A tryptophan on a helical face of the target, ringed by charged and polar side chains, is the most distinctive feature of this site. The target is a DUF1878 domain-containing protein from Bacillaceae, and the binder is a 93-residue helical minibinder. Structures and binding effects alike are computed here, never measured.

Target sequence: MKSEQLNKIIEKVVEGIYKDYPEILERFGERGKQKCFEDNEHHFRHLETALNMNNNQFFIDYALWLNNVLTSRGMKTEHLIDNFKRIDQVLLAETDFCNKESYQSMLSEAIEELYNIELI

Starting binder sequence: MAKKKLSKRRKRQIKRQLISEVRQGRDFLKKTFPKDAEVLTELLAILNRKDIDEAIEEVKELAKKHKNKSELFRDIIEETLWMLEEIEELNKQ

Folding the sequences together gives this model.
């Protein structure tokens, strides 16, 4: 996958997040928006690593760790779930994205585990 | 004109939170990358430093020594640096 394609995907994801959650920009500012972009780069690196290891749990552990980090700083688990759902949506629109079904499977598993945390 | 600086109590609370996050990541890494988890014990010791600037420099050196560690290890280091630098920026305000 070319880094140019990945950057465009991440730009779409981040743009959509801030369109639907403008209050995040008000709380965390432009530095927080840049951090959101960087976090999405990490999401894709972890997806690729987990795929190459044939170990979906590696991505799920990352998601659980990141959720703890983000919620300790004032984000909500629903924001991370939305982020992963938005990645899934953007990937669905990419006809030439290599291994997208595997990425989507890992995202789905992570979303399910994150929903389990949000219970109660 | 000077902006309010972080209290000593608030700084300790933030460091305790970072320690908790690093411990969680260490526990996850023990399953797949136990050598990475061992290095995070050194990170935990650095986070107990009183001087924030010293801690930042020590974490940077730790990152340089361990460039070939797992993605999660590197993300834990990056998040730690990000928070330490955020604390430093707030002290300037």
């Amino acid at each position: 996958m070319k880094s140019e394609q990945l950057n465009k995907i991440i730009e779409k994801v981040v743009e959509g997040i801030y369109k639907d959650y403008p209050e995040i920009l008000e709380r965390f500012g432009e530095r927080g928006k840049q951090k959101c972009f960087e976090d999405n780069e990490h999401h894709f690196r972890h997806l690729e690593t987990a795929l190459n290891m044939n170990n979906n749990q590696f991505f799920i552990d990352y998601a659980l760790w990141l959720n703890n980090v983000l919620t300790s700083r004032g984000m909500k688990t629903e924001h991370l779930i939305d982020n992963f759902k938005r990645i899934d949506q953007v990937l669905l629109a990419e006809t030439d994205f290599c291994n997208k079904e595997s990425y989507q499977s890992m995202l789905s598993e992570a979303i399910e585990e994150l929903y389990n945390i949000e219970l109660i | 004109m000077a902006k309010k600086k972080l209290s000593k109590r608030r700084k300790r609370q933030i460091k305790r939170q970072l320690i908790s996050e690093v411990r969680q990541g260490r526990d996850f890494l023990k399953k797949t990358f136990p050598k990475d988890a061992e290095v995070l014990t050194e990170l935990l010791a650095i986070l107990n430093r009183k001087d924030i600037d010293e801690a930042i420099e020590e974490v940077k050196e730790l990152a340089k020594k361990h460039k070939n560690k797992s993605e999660l290890f590197r993300d834990i280091i990056e998040e730690t640096l990000w928070m330490l630098e955020e604390i430093e920026e707030l002290n300037k305000q």

That tryptophan is W65. Around it lie acidic D39 and D61, basic R31, K35, R45 and R73, the histidines H42 and H46, and a nonpolar patch that includes M53 and F58. The starting binder meets this surface with helix 1, helix 4 and the loop residue F33. Each mutant below is compared with the template, the best design so far.

The first mutant carries R74->L/W82->Y, both in binder helix 4. R74 has no steady target contact, while W82 lies against target R31 and K35. Predicted affinity after R74->L/W82->Y stands above that of the template, so this mutant becomes the new template. The modelled contacts do not explain the gain: neither L74 nor Y82 settles on the target, and the salt bridge from binder K31 to D61 is lost.

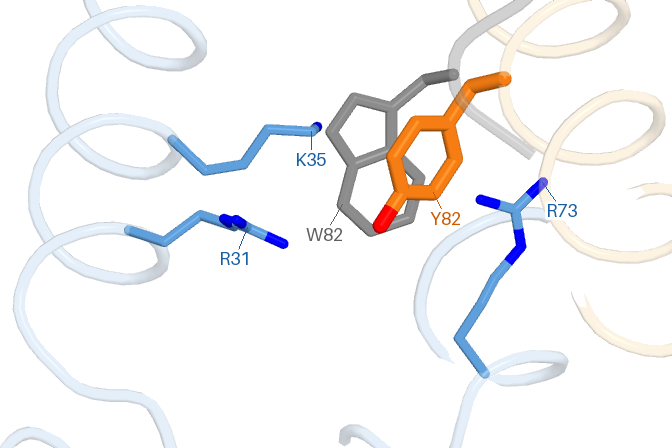
Close-up of W82->Y near target R31, K35 and R73, with the old side chain gray, the new one orange and the target blue. In every panel, a dashed line is a polar contact in that particular model; a bond that most other predictions lack is treated as absent in the text.

The next substitution is E71->V, in helix 4. E71 touches target R45, H46 and T49 and forms a salt bridge with R45. Judged against the template, the mutant's predicted hold on the target is firmer, and V71 is carried forward. V71 gives up the salt bridge but rests against H46, T49 and F58, and the K31 salt bridge to D61 returns. Probably a nonpolar side chain suits the neighborhood of F58 better than a charged one.

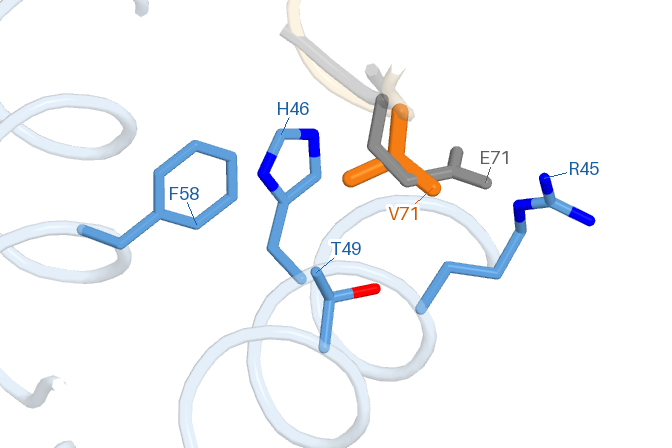
Close-up of E71->V beside target R45, H46, T49 and F58.

L72->M/D75->S/E79->Q changes three helix 4 residues. L72 covers target H46, F58 and W65; D75 lies on H42 and W65 and hydrogen-bonds to H46; E79 forms salt bridges with K35 and R73 but sits near the like charge of D39. The takeaway for the trio is that predicted binding improves, and all three substitutions enter the template. M72 adds Y62 to its contacts and a hydrogen bond from its backbone to H46. S75 hydrogen-bonds to H42 and still touches W65. Q79 hydrogen-bonds to both K35 and D39, and its backbone bonds to R73. Removing the like charge near D39 may help, but the trio's shares cannot be separated.

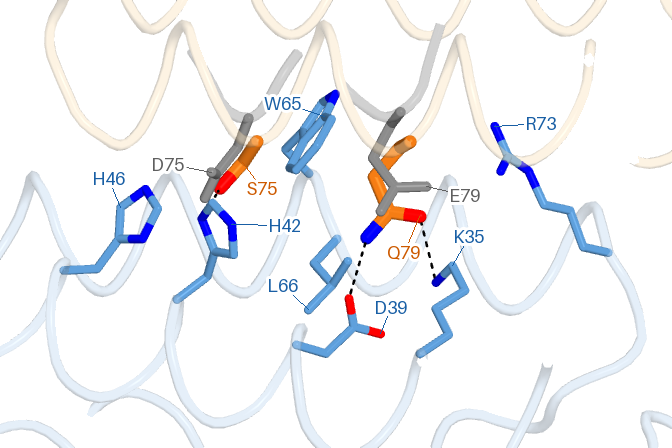
Close-up of E79->Q and D75->S with target K35, D39, H42, H46, W65, L66 and R73.

R16->Q replaces a helix 1 arginine that has no steady contact with the target. The mutant is evaluated for its effect on binding, and the predicted call is neutral; the template stays as it is. Q16 also makes no steady contact, which fits a position outside the interface.

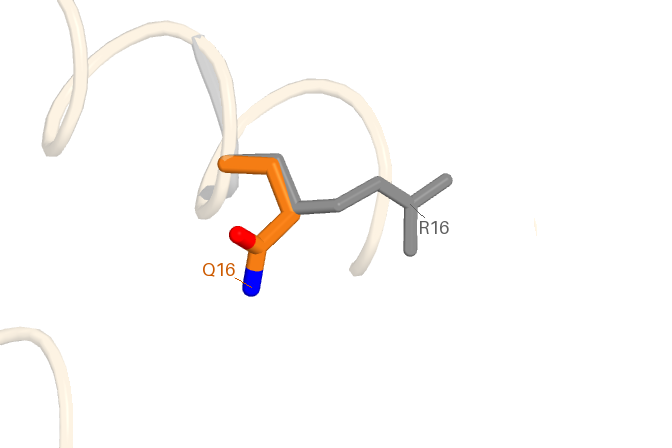
Close-up of R16->Q, with no target residue close enough to be drawn.

F33->I/I76->M pairs a loop residue with one in helix 4. F33 covers target M53 and F58, and I76 rests on W65. Predicted affinity after the pair stands far below that of the template, which is kept. M76 still meets W65, but I33 only grazes F58, and nearby T32 loses F58 as well. The smaller, non-aromatic side chain at 33 probably fills this patch poorly, though the pair leaves that unproven.

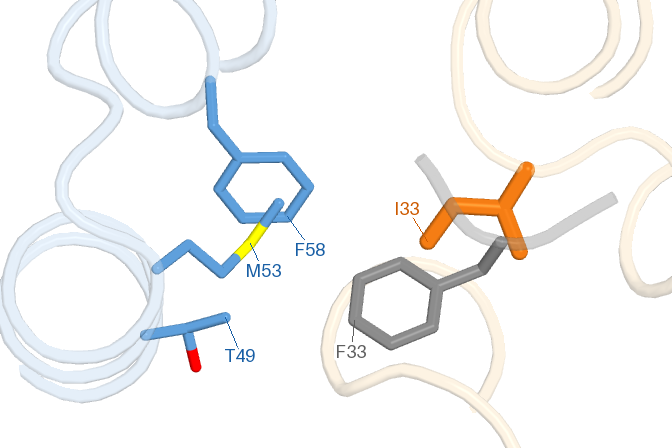
Close-up of F33->I near target T49, M53 and F58.

L74->S/Y82->W returns to two helix 4 positions. In the template, L74 makes only slight contact with target H42 and R45, and Y82 lies against R31 and K35. Judged against the template, the mutant's predicted hold is neither firmer nor looser, and neither substitution is kept. S74 touches the target as lightly as L74 did. W82 keeps both neighbors and adds a backbone hydrogen bond to R31, so the two aromatic rings seem interchangeable here.

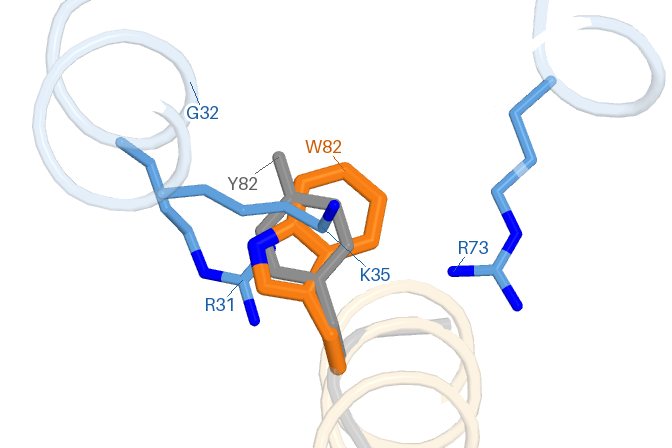
Close-up of Y82->W near target R31, G32, K35 and R73.

K31->R/L74->I/E85->Q spans helices 1 and 4. K31 forms a salt bridge with target D61, L74 makes slight contact with H42 and R45, and E85 forms a salt bridge with R31. The takeaway is that predicted binding holds steady, and the template is unchanged. R31 of the binder keeps the bridge to D61, I74 rests on H42, and Q85 replaces its salt bridge with a hydrogen bond to target R31. Conserved positive charge at binder position 31 likely accounts for part of the tolerance.

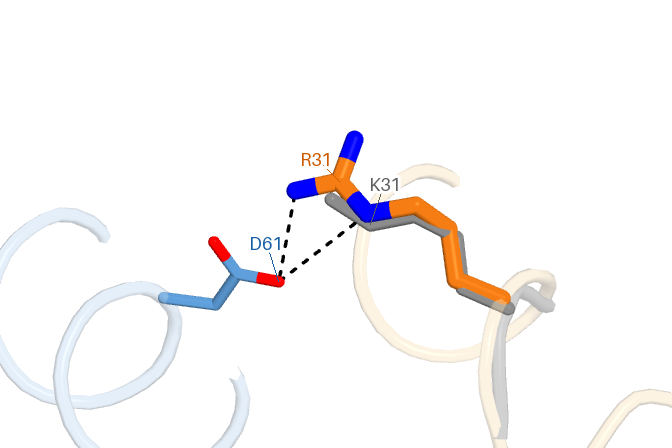
Close-up of K31->R beside target D61.

E21->Y/V71->A/E86->G alters one helix 1 residue and two in helix 4. E21 forms a salt bridge with target R73, hydrogen-bonds to S72, touches V69 and bonds through its backbone to W65. V71 lies on R45, H46 and F58; E86 pairs with R31. The mutant is evaluated for its effect on binding, and the predicted call is strongly unfavorable; the template is retained. The binder now docks differently, with Y21 against H46, F58 and Y62, A71 without steady contact, and G86 bonding through its backbone to R73. Loss of two acids facing basic residues is a plausible cause, but the shifted pose blurs any assignment.

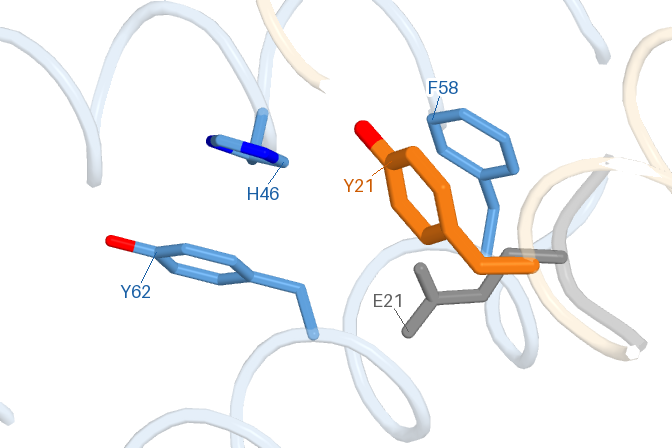
Close-up of E21->Y near target H46, F58 and Y62, with the old binder laid onto the new pose.

Y82->F is tried alone in helix 4, where Y82 lies against target R31 and K35. Predicted affinity after Y82->F stands level with that of the template, which remains in place. F82 keeps both contacts, suggesting that the ring matters more than the hydroxyl.

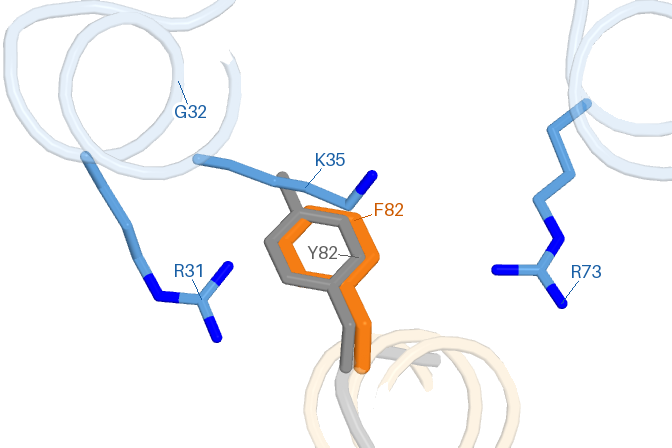
Close-up of Y82->F near target R31, G32, K35 and R73.

E78->Y, also in helix 4, replaces a glutamate that hydrogen-bonds to target H42. Judged against the template, the mutant's predicted hold is neither firmer nor looser, and E78 stays. Y78 lies across K35, E38 and H42 and hydrogen-bonds to E38, while M72 loses its backbone bond to H46. The new contacts may simply offset the old ones.

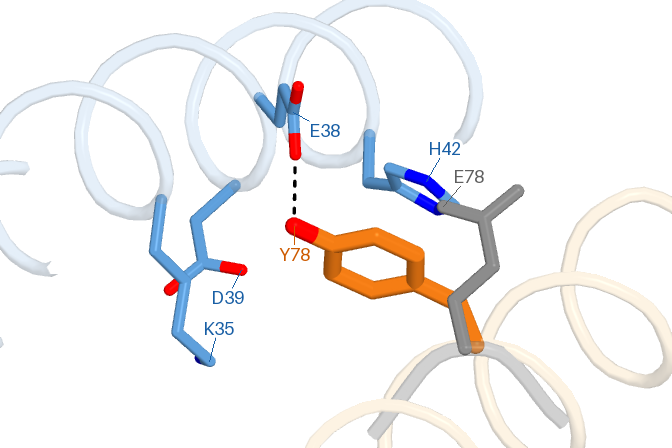
Close-up of E78->Y with target K35, E38, D39 and H42.

F28->V trims a helix 1 side chain that touches target D61 and W65. The takeaway is that predicted binding holds steady, and the template keeps F28. V28 still reaches D61 but not W65, and the M72 backbone bond to H46 disappears. The aromatic ring at 28 appears dispensable.

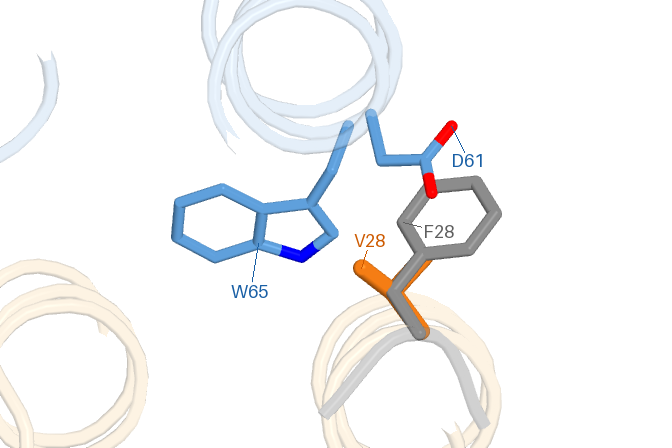
Close-up of F28->V near target D61 and W65.

S75->L puts a larger nonpolar side chain in the middle of helix 4. S75 hydrogen-bonds to target H42 and touches W65. The mutant is evaluated for its effect on binding, and the predicted call is unfavorable; S75 is retained. L75 covers H42, H46, Y62 and W65, yet Q79 loses its hydrogen bonds to K35 and D39, and M72 no longer rests on H46. The added bulk probably costs more in neighboring contacts than it supplies.

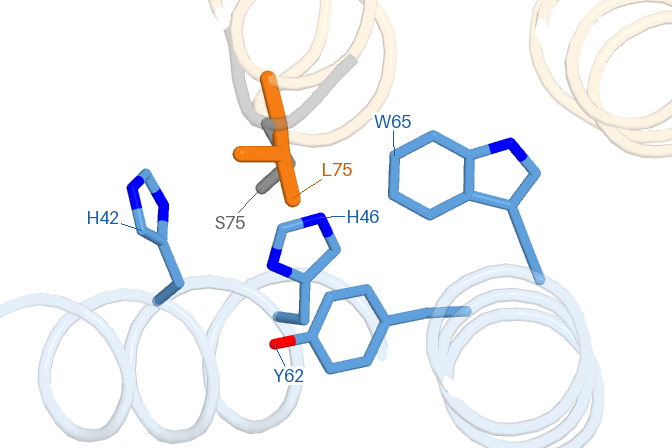
Close-up of S75->L with target H42, H46, Y62 and W65.

E21->D/F28->V/E78->Y combines a shorter acid at 21 with two substitutions already seen singly. E21 contacts target W65, V69, S72 and R73; F28 touches D61 and W65; E78 hydrogen-bonds to H42. Predicted affinity after the trio stands level with that of the template, which does not change. D21 loses the S72 hydrogen bond but keeps the R73 salt bridge, the V69 contact and the backbone bond to W65. V28 retains D61, and Y78 again meets K35, E38 and H42. Preserved negative charge at 21 likely helps the mutant hold level.

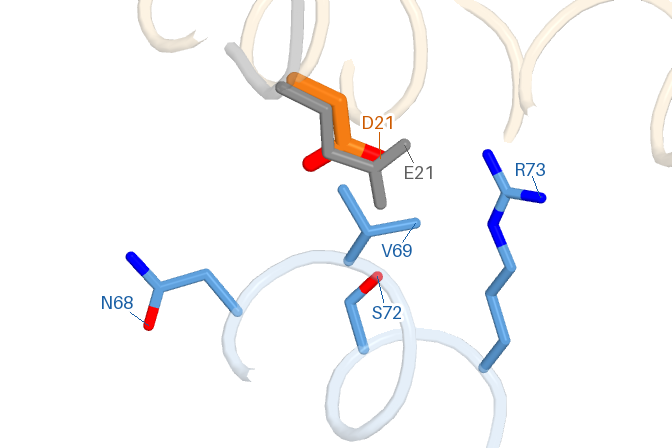
Close-up of E21->D near target N68, V69, S72 and R73.

F33->L/M72->K changes the loop and helix 4 together. F33 covers target M53 and F58; M72 spans H46, F58, Y62 and W65 and bonds through its backbone to H46. Judged against the template, the mutant's predicted hold is much looser, and the template stands. The docking changes, and neither L33 nor K72 keeps a steady target contact. A charged lysine is probably a poor match for the largely aromatic surroundings of M72, although F33->L may share the cost.

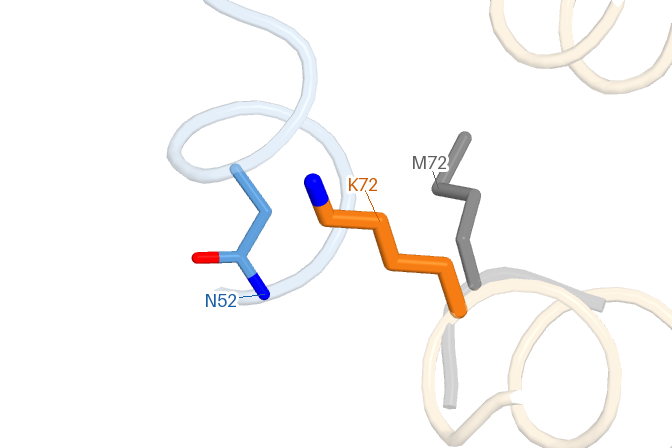
Close-up of M72->K near target N52, with the old binder laid onto the new pose.

L18->Y/E21->Q alters two helix 1 residues. L18 only brushes target R73, whereas E21 forms a salt bridge with it and also engages W65, V69 and S72. The takeaway is that predicted binding deteriorates sharply, and neither substitution is kept. The model gives no dependable placement for this mutant, so its new contacts cannot be read. Losing the negative charge opposite R73 is a likely contributor, but L18->Y cannot be excluded.

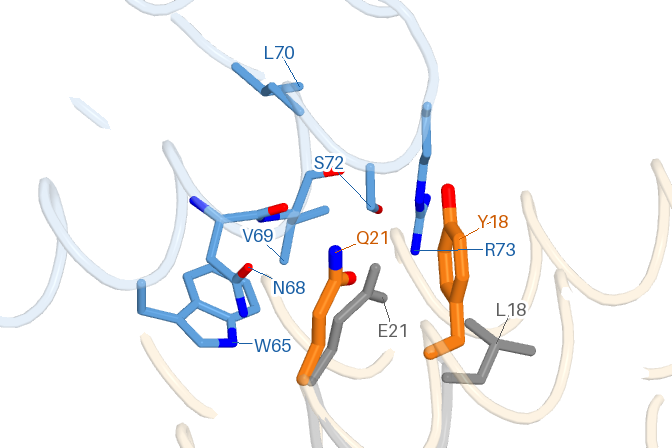
Close-up of E21->Q and L18->Y near target W65, N68, V69, L70, S72 and R73, with the mutant laid onto the earlier design's pose.

E21->I/Q79->R changes one residue in each binding helix. E21 makes the contacts just described, and Q79 hydrogen-bonds to target K35 and D39, touches W65 and V69, and bonds through its backbone to R73. The mutant is evaluated for its effect on binding, and the predicted call is unfavorable, leaving the template as it was. I21 keeps W65 and V69 but has no salt bridge to R73. R79 gains one with D39 while crowding the like charge of K35. Both charge changes plausibly hurt, in unknown proportion.

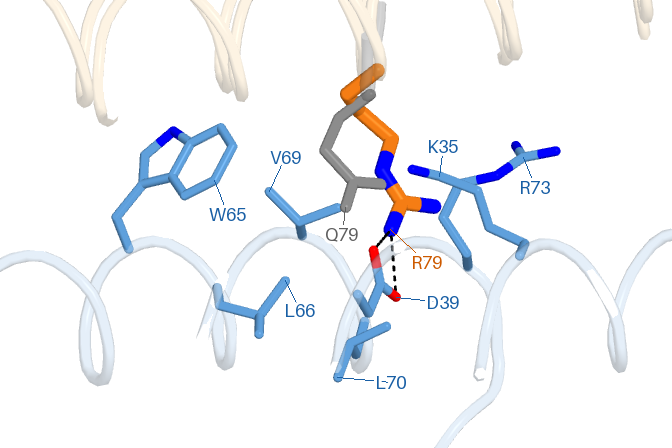
Close-up of Q79->R with target K35, D39, W65, L66, V69, L70 and R73.

Q24->I/Q79->L/E86->D removes two amides and shortens an acid. Q24 touches target W65 and N68 and hydrogen-bonds to N68; Q79 makes its bonds to K35, D39 and R73; E86 lies on R31 and forms a salt bridge with it. Predicted affinity after the trio stands far below that of the template, which is retained. I24 keeps only W65, L79 keeps only W65 and V69, and D86 preserves the salt bridge. Lost polar contacts at 24 and 79 offer a likely explanation, without separating the two.

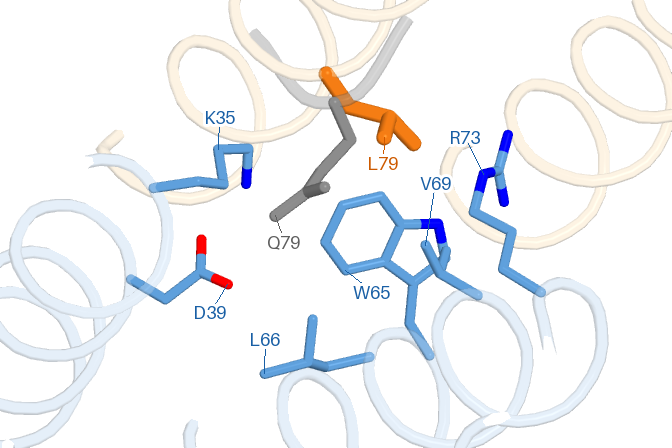
Close-up of Q79->L with target K35, D39, W65, L66, V69 and R73.

V71->P returns to the position in helix 4 where V71 rests on target R45, H46 and F58. Judged against the template, the mutant's predicted hold is neither firmer nor looser, and V71 remains. P71 keeps R45 and H46 and exchanges F58 for T49, so another compact nonpolar side chain appears acceptable.

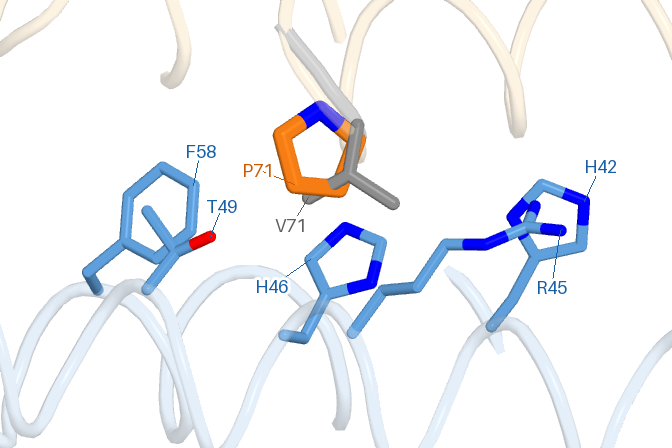
Close-up of V71->P near target H42, R45, H46, T49 and F58.

The best design overall is therefore the L72->M/D75->S/E79->Q mutant, which also carries V71, L74 and Y82. Its predicted binding is far better than that of the starting design.

Final binder sequence: MAKKKLSKRRKRQIKRQLISEVRQGRDFLKKTFPKDAEVLTELLAILNRKDIDEAIEEVKELAKKHKNKSVMFLSIIEQTLYMLEEIEELNKQ

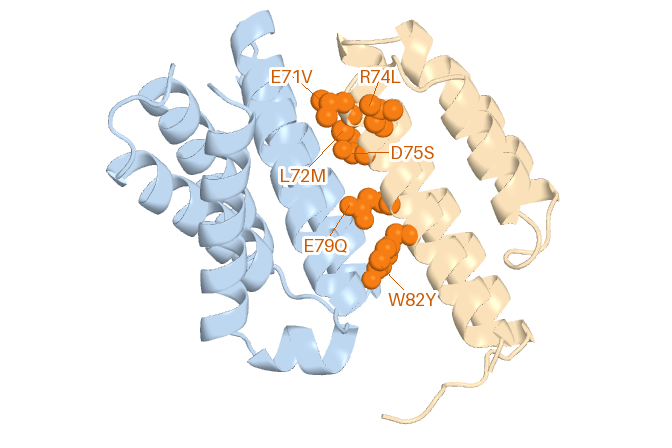
The whole final complex, with the target pale blue, the binder pale orange and the side chains that differ from the start shown as orange spheres.

The predictions favor a binder whose two helices frame W65 with nonpolar contacts and meet the surrounding charges with matched polar groups. At 21, an acid facing R73 is the safest choice: aspartate holds level in company, while tyrosine, glutamine and isoleucine all appear in weaker mutants, each beside another change. At 33, phenylalanine over M53 and F58 is favored, since isoleucine and leucine both accompany large losses, again never alone. Position 71 wants a compact nonpolar residue; valine improves on glutamate by itself, and proline matches valine.

Position 75 favors a small polar residue, because leucine alone weakens predicted binding. Methionine at 72 and glutamine at 79 belong to the best design, but their individual gains are unresolved; lysine at 72, and arginine or leucine at 79, occur only in weaker combinations. At 82, tyrosine, phenylalanine and tryptophan perform alike against R31 and K35, and at 31 either lysine or arginine can pair with D61. Positions 16, 28, 74 and 78 tolerate the changes tried from the final design. The roles of 18, 24, 76 and 86 remain open. What to avoid, on these predictions, is removing the acid near R73, shrinking the aromatic contact at 33, or crowding position 75 with bulk.